The target was a bacterial HTH MarR-type domain-containing protein, with this sequence: MGGLNRDTHLPAPTSESALMTRSDASPDLPGEPSELENALSHLQCVLVARRTRSNPEGVTWQQYDVLELLRIRGAMTPSVLSASLGVSRQTTSKALRVLKDLDLVVQEAIGEDRRELTTSLTPTGWAFLARVAQQRRDNARIATAALSAGERAMFVELCEKVVAAFESELEPVDS

The starting design was a 76-residue minibinder: SKTEAERLFDRLPPNAQELMRRIEASPAFQKAIKNGDLNRANQVVGAFVGERDDLTPEAQTLLHKVAEAIHKEANA

Computed backbone of the complex, before any changes:
């Protein structure tokens, strides 16, 4: 053991071994993406394409977040929507105009001065969100069929770890 | 004559009519209607719709329209 380690440690294969290992996820060249970087990007592209097929209306991510908030919390004013999404009132108003044109939301004036509108989902808006939810379940069904039971458990755990890491990078540093 | 909810129900295909009957019988939907909580009523419809794979987008929209009509009639 020790003698083999010292002598075979130095042969030309030792020098070749010191150059790189294919499994360390380092790119072959300094500017090339790693295997993990490519895998994440590829999965994202596929999931986005599948979302796009369920979204012929062309609803953007921002517009989807508006719809989802309305589903969860019920009718909301643009001020509450803007605050909840962390975007300007102008950005919120632009999103609501598109969603109204698509018949996914409806606005009703409240109060006597009509300065405030409440926004809620239409039946078409509810059906749109149901289709998006069905797509997510279909994604999980396909993944379930492609993976063994052990692979599924590992995949869920790994996804949860990665999500937690991403979320921790978004949190305020001064907490 | 028929109510708006009954007219909309009649436009549903048979599989969606069956689903709407199950929705109407559910305690969650009945509670939402009794409380005048349209948002919750729609959430319940969405949950039932979400478990199906045999509904067209048009049928899904009609199911929500039926629920909205039931809500309006219950609050009239």
């Amino acid at each position: 053991m020790g003698g083999l380690n010292r002598d075979t440690h130095l042969p030309a294969p030792t020098s070749e071994s010191a150059l790189m290992t294919r499994s360390d996820a380092s790119p072959d060249l300094p500017g090339e993406p790693s295997e993990l970087e490519n895998a994440l990007s590829h999965l994202q592209c596929v999931l986005v394409a599948r979302r796009t097929r369920s979204n012929p209306e062309g609803v953007t991510w921002q517009q989807y977040d508006v719809l989802e908030l309305l589903r969860i919390r019920g009718a909301m004013t643009p001020s509450v929507l803007s605050a909840s999404l962390g975007v300007s009132r102008q950005t919120t108003s632009k999103a609501l105009r598109v969603l109204k044109d698509l018949d996914l939301v409806v606005q009703e004036a409240i109060g006597e001065d009509r300065r405030e509108l409440t926004t809620s989902l239409t039946p078409t808006g509810w059906a749109f969100l149901a289709r998006v939810a069905q797509q997510r379940r279909d994604n999980a069904r396909i993944a379930t069929a492609a993976l063994s039971a052990g692979e599924r458990a590992m995949f869920v755990e790994l996804c949860e770890k990665v999500v937690a890491a991403f979320e921790s990078e978004l949190e305020p540093v001064d907490s | 004559s028929k109510t708006e909810a009954e007219r909309l129900f009649d436009r549903l295909p048979p599989n969606a009519q069956e689903l709407m009957r199950r929705i109407e019988a559910s305690p969650a939907f009945q509670k939402a209607i009794k409380n005048g909580d349209l948002n919750r009523a729609n959430q319940v419809v969405g949950a039932f719709v979400g478990e199906r794979d045999d509904l067209t987008p048009e049928a899904q929209t009609l199911l929500h329209k039926v629920a909205e009509a039931i809500h309006k009639e219950a609050n009239a």

The site lay on the target's helical surface from Pro123 to Arg137, with a second patch around Arg71 and Gly74. The binder met it mainly through helices 4 and 5. On helix 4, Asn39, Asn42 and Gln43 lay against target Trp126, and Asn39 and Gln43 also hydrogen-bonded to the backbone of target Arg71. The backbone of binder Val49, Gly50 and Arg52 bonded to target Gln134 and Arg137. On helix 5, Thr61, His64, Lys65 and Glu68 gathered around target Pro123.

Every structure and outcome here was computed, and no affinity was measured. Each mutant carried swaps in the binder and was compared with the running best, initially the starting design.

## Mutant 1: positions 43, 61 and 68

Gln43 to Met, Thr61 to Val and Glu68 to Gln were together predicted to weaken binding. Gln43 had bonded to the backbone of target Arg71, while the other two rested on target Pro123. Methionine cannot donate that hydrogen bond, a possible cost, but the mutant could not be placed reliably and no single swap could be blamed.

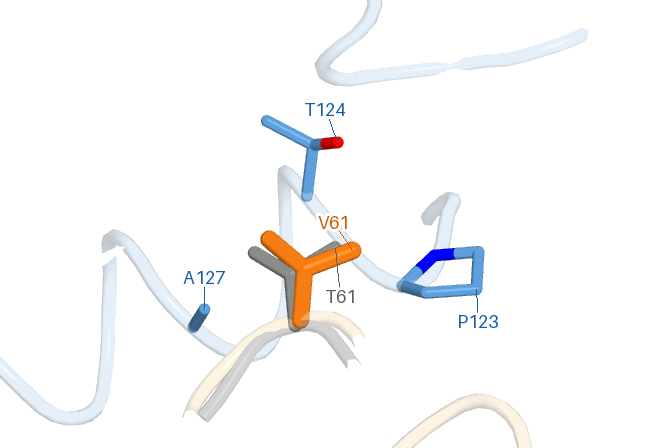
Binder Thr61 to Val near target Pro123, Thr124 and Ala127, with the old side chain gray, the new one orange and target residues blue. The close-ups each come from a single predicted structure, whose polar contacts are dashed; the text follows the consensus of the predictions, so the two can differ.

## Mutant 2: positions 42, 43 and 60

With Asn42 to Trp, Gln43 to Trp and Gln60 to Asn, predicted affinity was far lower. Positions 42 and 43 had both touched target Trp126, and Gln60 had skimmed the target from Ala127 to Gln134. Two indole rings may have crowded Trp126, though no dependable pose emerged to confirm it.

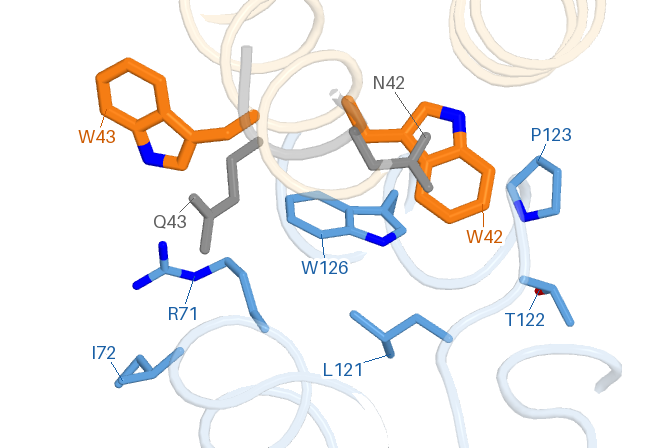
Binder Gln43 to Trp and Asn42 to Trp, with target Arg71, Ile72, Pro123 and Trp126.

## Mutant 3: position 51

Glu51 to Leu was strongly disfavored by the calculation. The glutamate, on helix 4, had only grazed target Arg137, and the mutant's placement was uncertain. Leucine removed a charge complementary to arginine, but so faint a contact did not explain so large a loss.

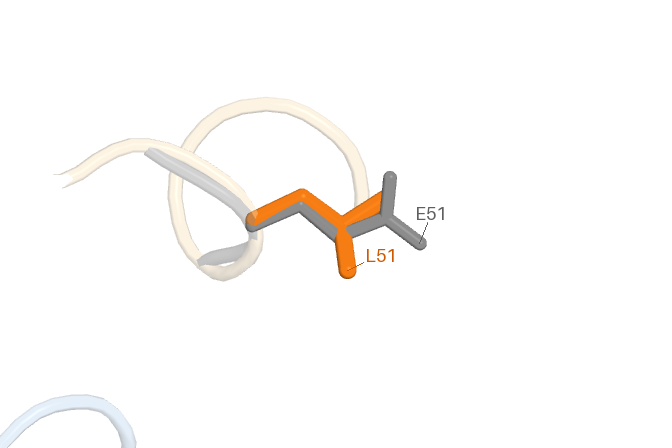
Binder Glu51 to Leu, laid onto the earlier design's pose, with no target residue close enough to draw.

## Mutant 4: positions 51, 57 and 60

Glu51 to Asn, Pro57 to Lys and Gln60 to Arg underperformed by a wide margin in silico. The original residues had brushed the target, Glu51 at Arg137 and the other two around Arg131. Removing an acid and adding two bases near those arginines could have caused repulsion, although no trustworthy complex was obtained.

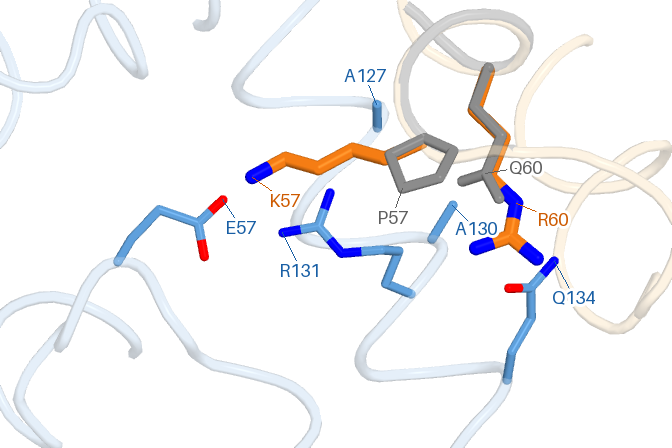
Binder Gln60 to Arg and Pro57 to Lys, laid onto the earlier design's pose, with target Glu57, Ala127, Ala130, Arg131 and Gln134.

## Mutant 5: positions 42, 49 and 64

The mutant combining Asn42 to Ile, Val49 to Ala and His64 to Met was predicted to bind much more weakly. Asn42 and His64 had both leaned on target Trp126, and Val49 had bonded to target Gln134 through its backbone, which alanine could also do. With the new pose unresolved, the cause remained open.

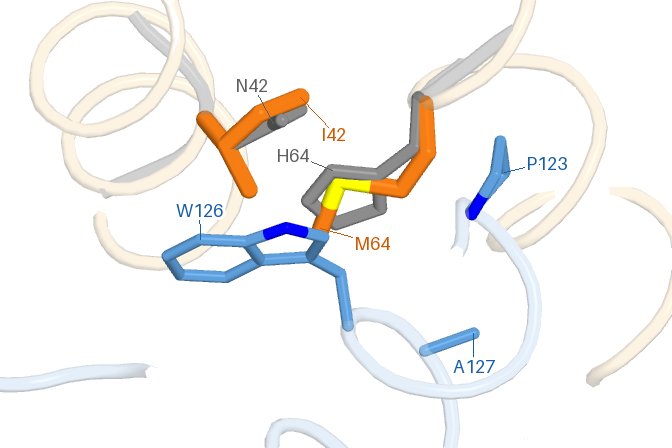
Binder His64 to Met and Asn42 to Ile, laid onto the earlier design's pose, with target Pro123, Trp126 and Ala127.

## Mutant 6: position 64

His64 to Val, on its own, was expected to hurt badly. The histidine ring had spanned target Pro123 and Trp126, and the mutant had no convincing pose. Short, branched valine probably could not cover the same surface, suggesting that hydrophobicity alone was insufficient here.

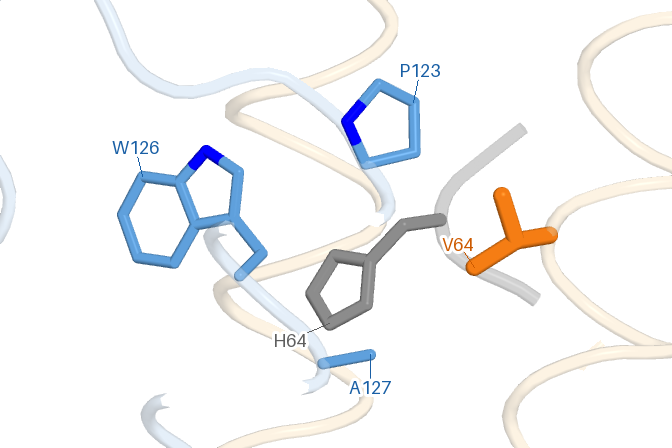
Binder His64 to Val beside target Pro123, Trp126 and Ala127.

## Mutant 7: position 65

The calculation disfavored Lys65 to Trp. Lysine had lain against target Pro123, and its flexible chain may have suited that spot better than a broad, rigid indole. The mutant's own contacts could not be established.

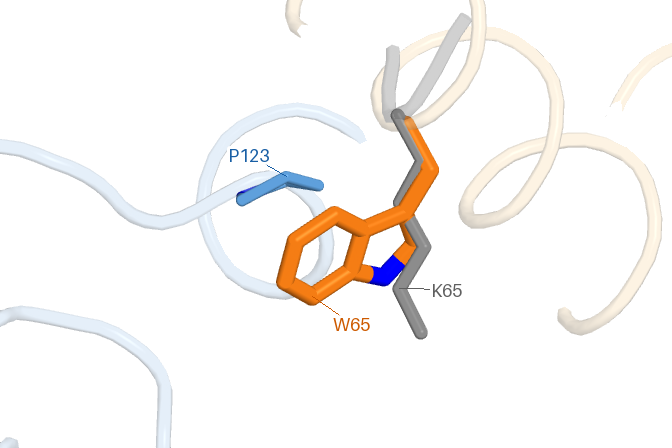
Binder Lys65 to Trp beside target Pro123.

## Mutant 8: positions 42, 57 and 61

Asn42 to Met, Pro57 to Asp and Thr61 to Val together outperformed the starting design in silico. Met42 kept the contact with target Trp126 and extended to Pro123. Asp57 formed a salt bridge with target Arg131, which proline had scarcely reached. Val61 settled against target Thr124, and binder His64 gained target Ala127.

Added nonpolar contact and a complementary charge were both plausible benefits, but none of the swaps was isolated. Val61 had also appeared in mutant 1, so it did not ensure a gain. All three swaps were carried forward in the new running best.

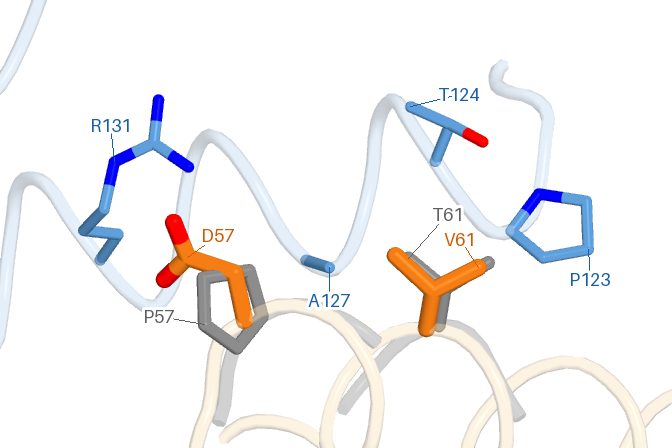
Binder Thr61 to Val and Pro57 to Asp, with target Pro123, Thr124, Ala127 and Arg131.

## Mutant 9: positions 42, 46 and 53

Met42 to Phe, Gly46 to Ala and Asp53 to Leu lowered predicted affinity. Phe42 touched target Pro123 and Trp126 as methionine had, Ala46 newly met Trp126, and Leu53, in the loop, just reached target Gln134. However, binder Asn39 lost Trp126, His64 lost Ala127, and Val61 traded Thr124 for Ala127 on the target. Extra bulk on helix 4 may have disturbed the surrounding fit.

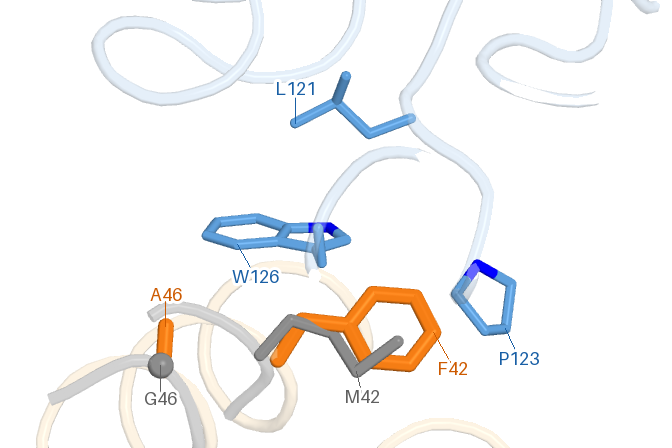
Binder Met42 to Phe and Gly46 to Ala, with target Leu121, Pro123 and Trp126.

## Mutant 10: position 50

Gly50 to Trp was predicted to bind more weakly. The indole found target Ala133, but the backbone hydrogen bond to target Arg137 disappeared, as did the contacts of binder Val61 with target Thr124 and binder His64 with target Ala127. Glycine probably allowed a close approach that tryptophan obstructed.

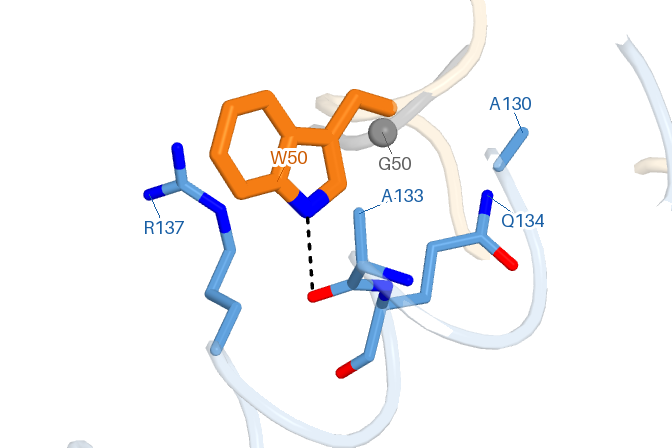
Binder Gly50 to Trp among target Ala130, Ala133, Gln134 and Arg137.

## Mutant 11: position 39

Asn39 to Arg underperformed in silico. Arginine retained the contacts with target Gly74 and Trp126, but binder Gln43 lost its hydrogen bond to the backbone of target Arg71. The longer, positive side chain may have unsettled this patch, which already held target Arg71 and Arg73.

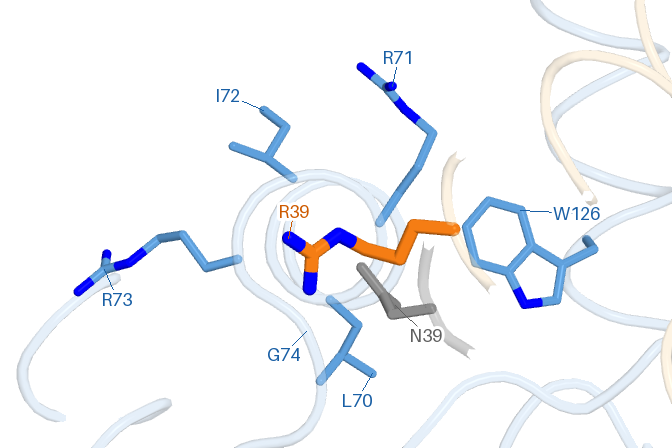
Binder Asn39 to Arg, with target Leu70 through Gly74 and Trp126.

## Mutant 12: position 64

His64 to Phe was predicted to bind far more tightly. Phenylalanine kept histidine's contacts with target Pro123, Trp126 and Ala127 and added Ala130. Binder Gln60 gained a hydrogen bond to target Gln134, while Val61 lost target Thr124.

These four target residues formed a nonpolar patch along one helix face. A larger, wholly nonpolar ring probably covered it better than histidine, without burying polar nitrogens or giving up reach as valine had. Phe64 joined the running best.

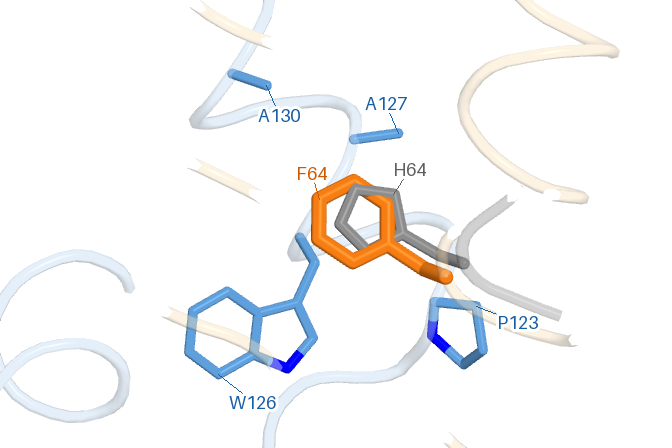
Binder His64 to Phe against target Pro123, Trp126, Ala127 and Ala130.

## Mutant 13: position 25

Ala25 to Gln left predicted affinity about the same. Neither residue, on helix 2, made lasting contact with the target. Binder Val61 regained target Thr124 without evident benefit, and the swap was not kept.

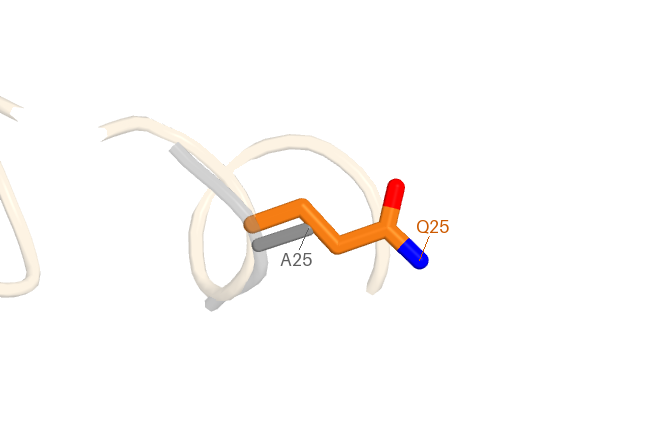
Binder Ala25 to Gln, with no target residue close enough to draw.

## Mutant 14: positions 24, 49 and 51

The calculation was indifferent to Glu24 to Met, Val49 to Ile and Glu51 to Lys. Position 24 stayed clear of the target. Ile49 preserved the backbone bond to target Gln134 but lost valine's contact with Ala130, and binder Val61 lost target Pro123. Lys51 gave up the salt bridge that Glu51 had by then formed with target Arg137. That bridge therefore seemed dispensable in this background, despite the earlier result with leucine. The running best stood.

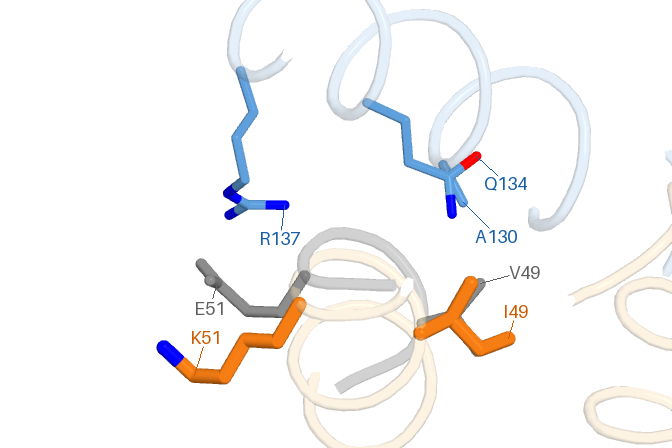
Binder Val49 to Ile and Glu51 to Lys, with target Ala130, Gln134 and Arg137.

## Mutant 15: positions 11, 49 and 52

Arg11 to Gln, Val49 to Ile and Arg52 to Glu performed about as well as the running best in silico. Position 11, on helix 1, lay outside the interface. Ile49 again kept its bond to target Gln134 and lost Ala130, while Glu52 made only a glancing contact where Arg52's backbone had bonded to Gln134. This edge of the site appeared tolerant, and the swaps were not retained.

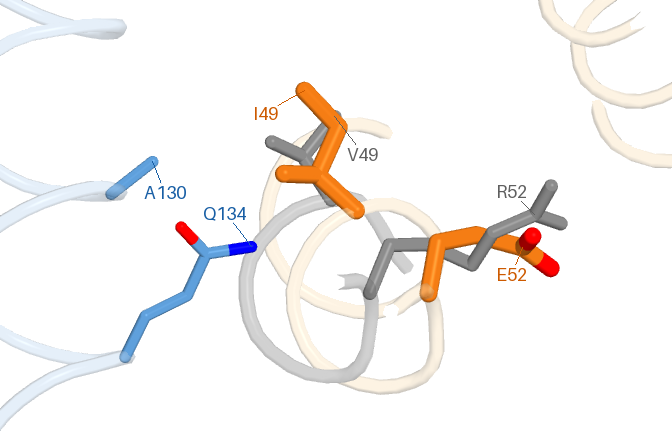
Binder Val49 to Ile and Arg52 to Glu, with target Ala130 and Gln134.

## Mutant 16: position 64

Phe64 to Asn was expected to hurt. Asparagine still touched target Pro123 and hydrogen-bonded to its backbone, but let go of Trp126, Ala127 and Ala130. Neither the new bond nor binder Val61's return to target Thr124 apparently repaid the lost nonpolar coverage, and Phe64 stayed.

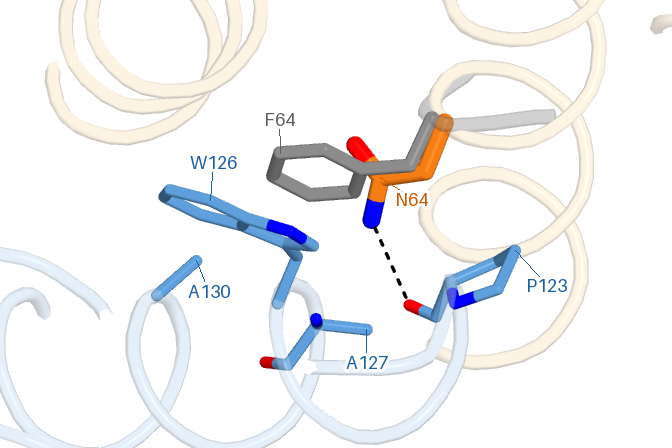
Binder Phe64 to Asn, with target Pro123, Trp126, Ala127 and Ala130.

## Mutant 17: position 21

Arg21 to Lys was expected neither to help nor to hurt. The swap preserved the charge at a helix 2 position that did not engage the target. Binder Val61 picked up target Thr124, again to little effect, and the running best was unchanged.

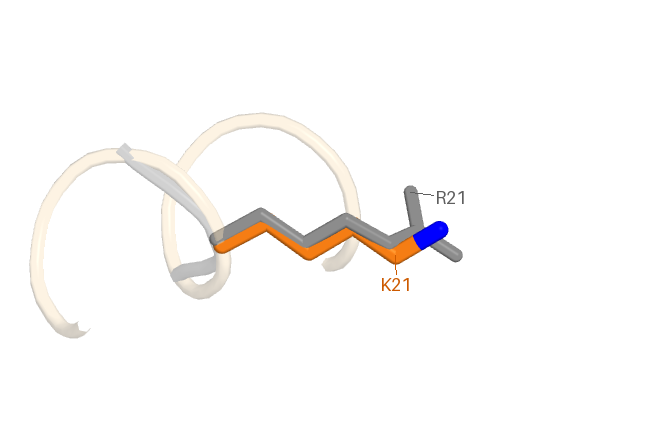
Binder Arg21 to Lys, with no target residue close enough to draw.

## The resulting design

Mutant 12 was the best overall, carrying Asn42 to Met, Pro57 to Asp, Thr61 to Val and His64 to Phe. It had a confidently modelled interface and was predicted to bind far more tightly than the start.

Its sequence was: SKTEAERLFDRLPPNAQELMRRIEASPAFQKAIKNGDLNRAMQVVGAFVGERDDLTDEAQVLLFKVAEAIHKEANA

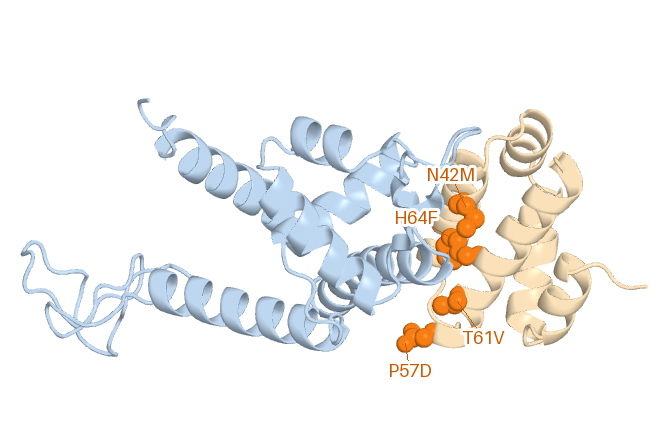
The whole final complex, with the target pale blue, the binder pale orange and side chains that differ from the start as orange spheres.

## What the predictions favored

Above all, the predictions favored a nonpolar aromatic ring at binder position 64, covering target Pro123, Trp126, Ala127 and Ala130. Around it, flexible Met42 lay on Trp126, and Val61, Lys65 and Glu68 surrounded Pro123. Met42, Asp57 and Val61 were supported only as a set, and the Asp57 bridge to target Arg131 was not among the final contacts.

Binder amides supplied hydrogen bonds on either side: Asn39 and Gln43 to the target backbone at Arg71, Gln43 also at Ile72, and Gln60 to target Gln134. The backbone of binder Val49 and Arg52 held Gln134 too, and Glu51 paired with target Arg137, though these three positions tolerated some swaps in the later design.

The calculations disfavored valine or asparagine at binder position 64, tryptophan at 50 or 65, arginine at 39 and leucine at 51. Combinations that added bulk beside target Trp126 or positive charge near target Arg131 also fared poorly, while the swaps tried on binder helices 1 and 2 brought no predicted gain.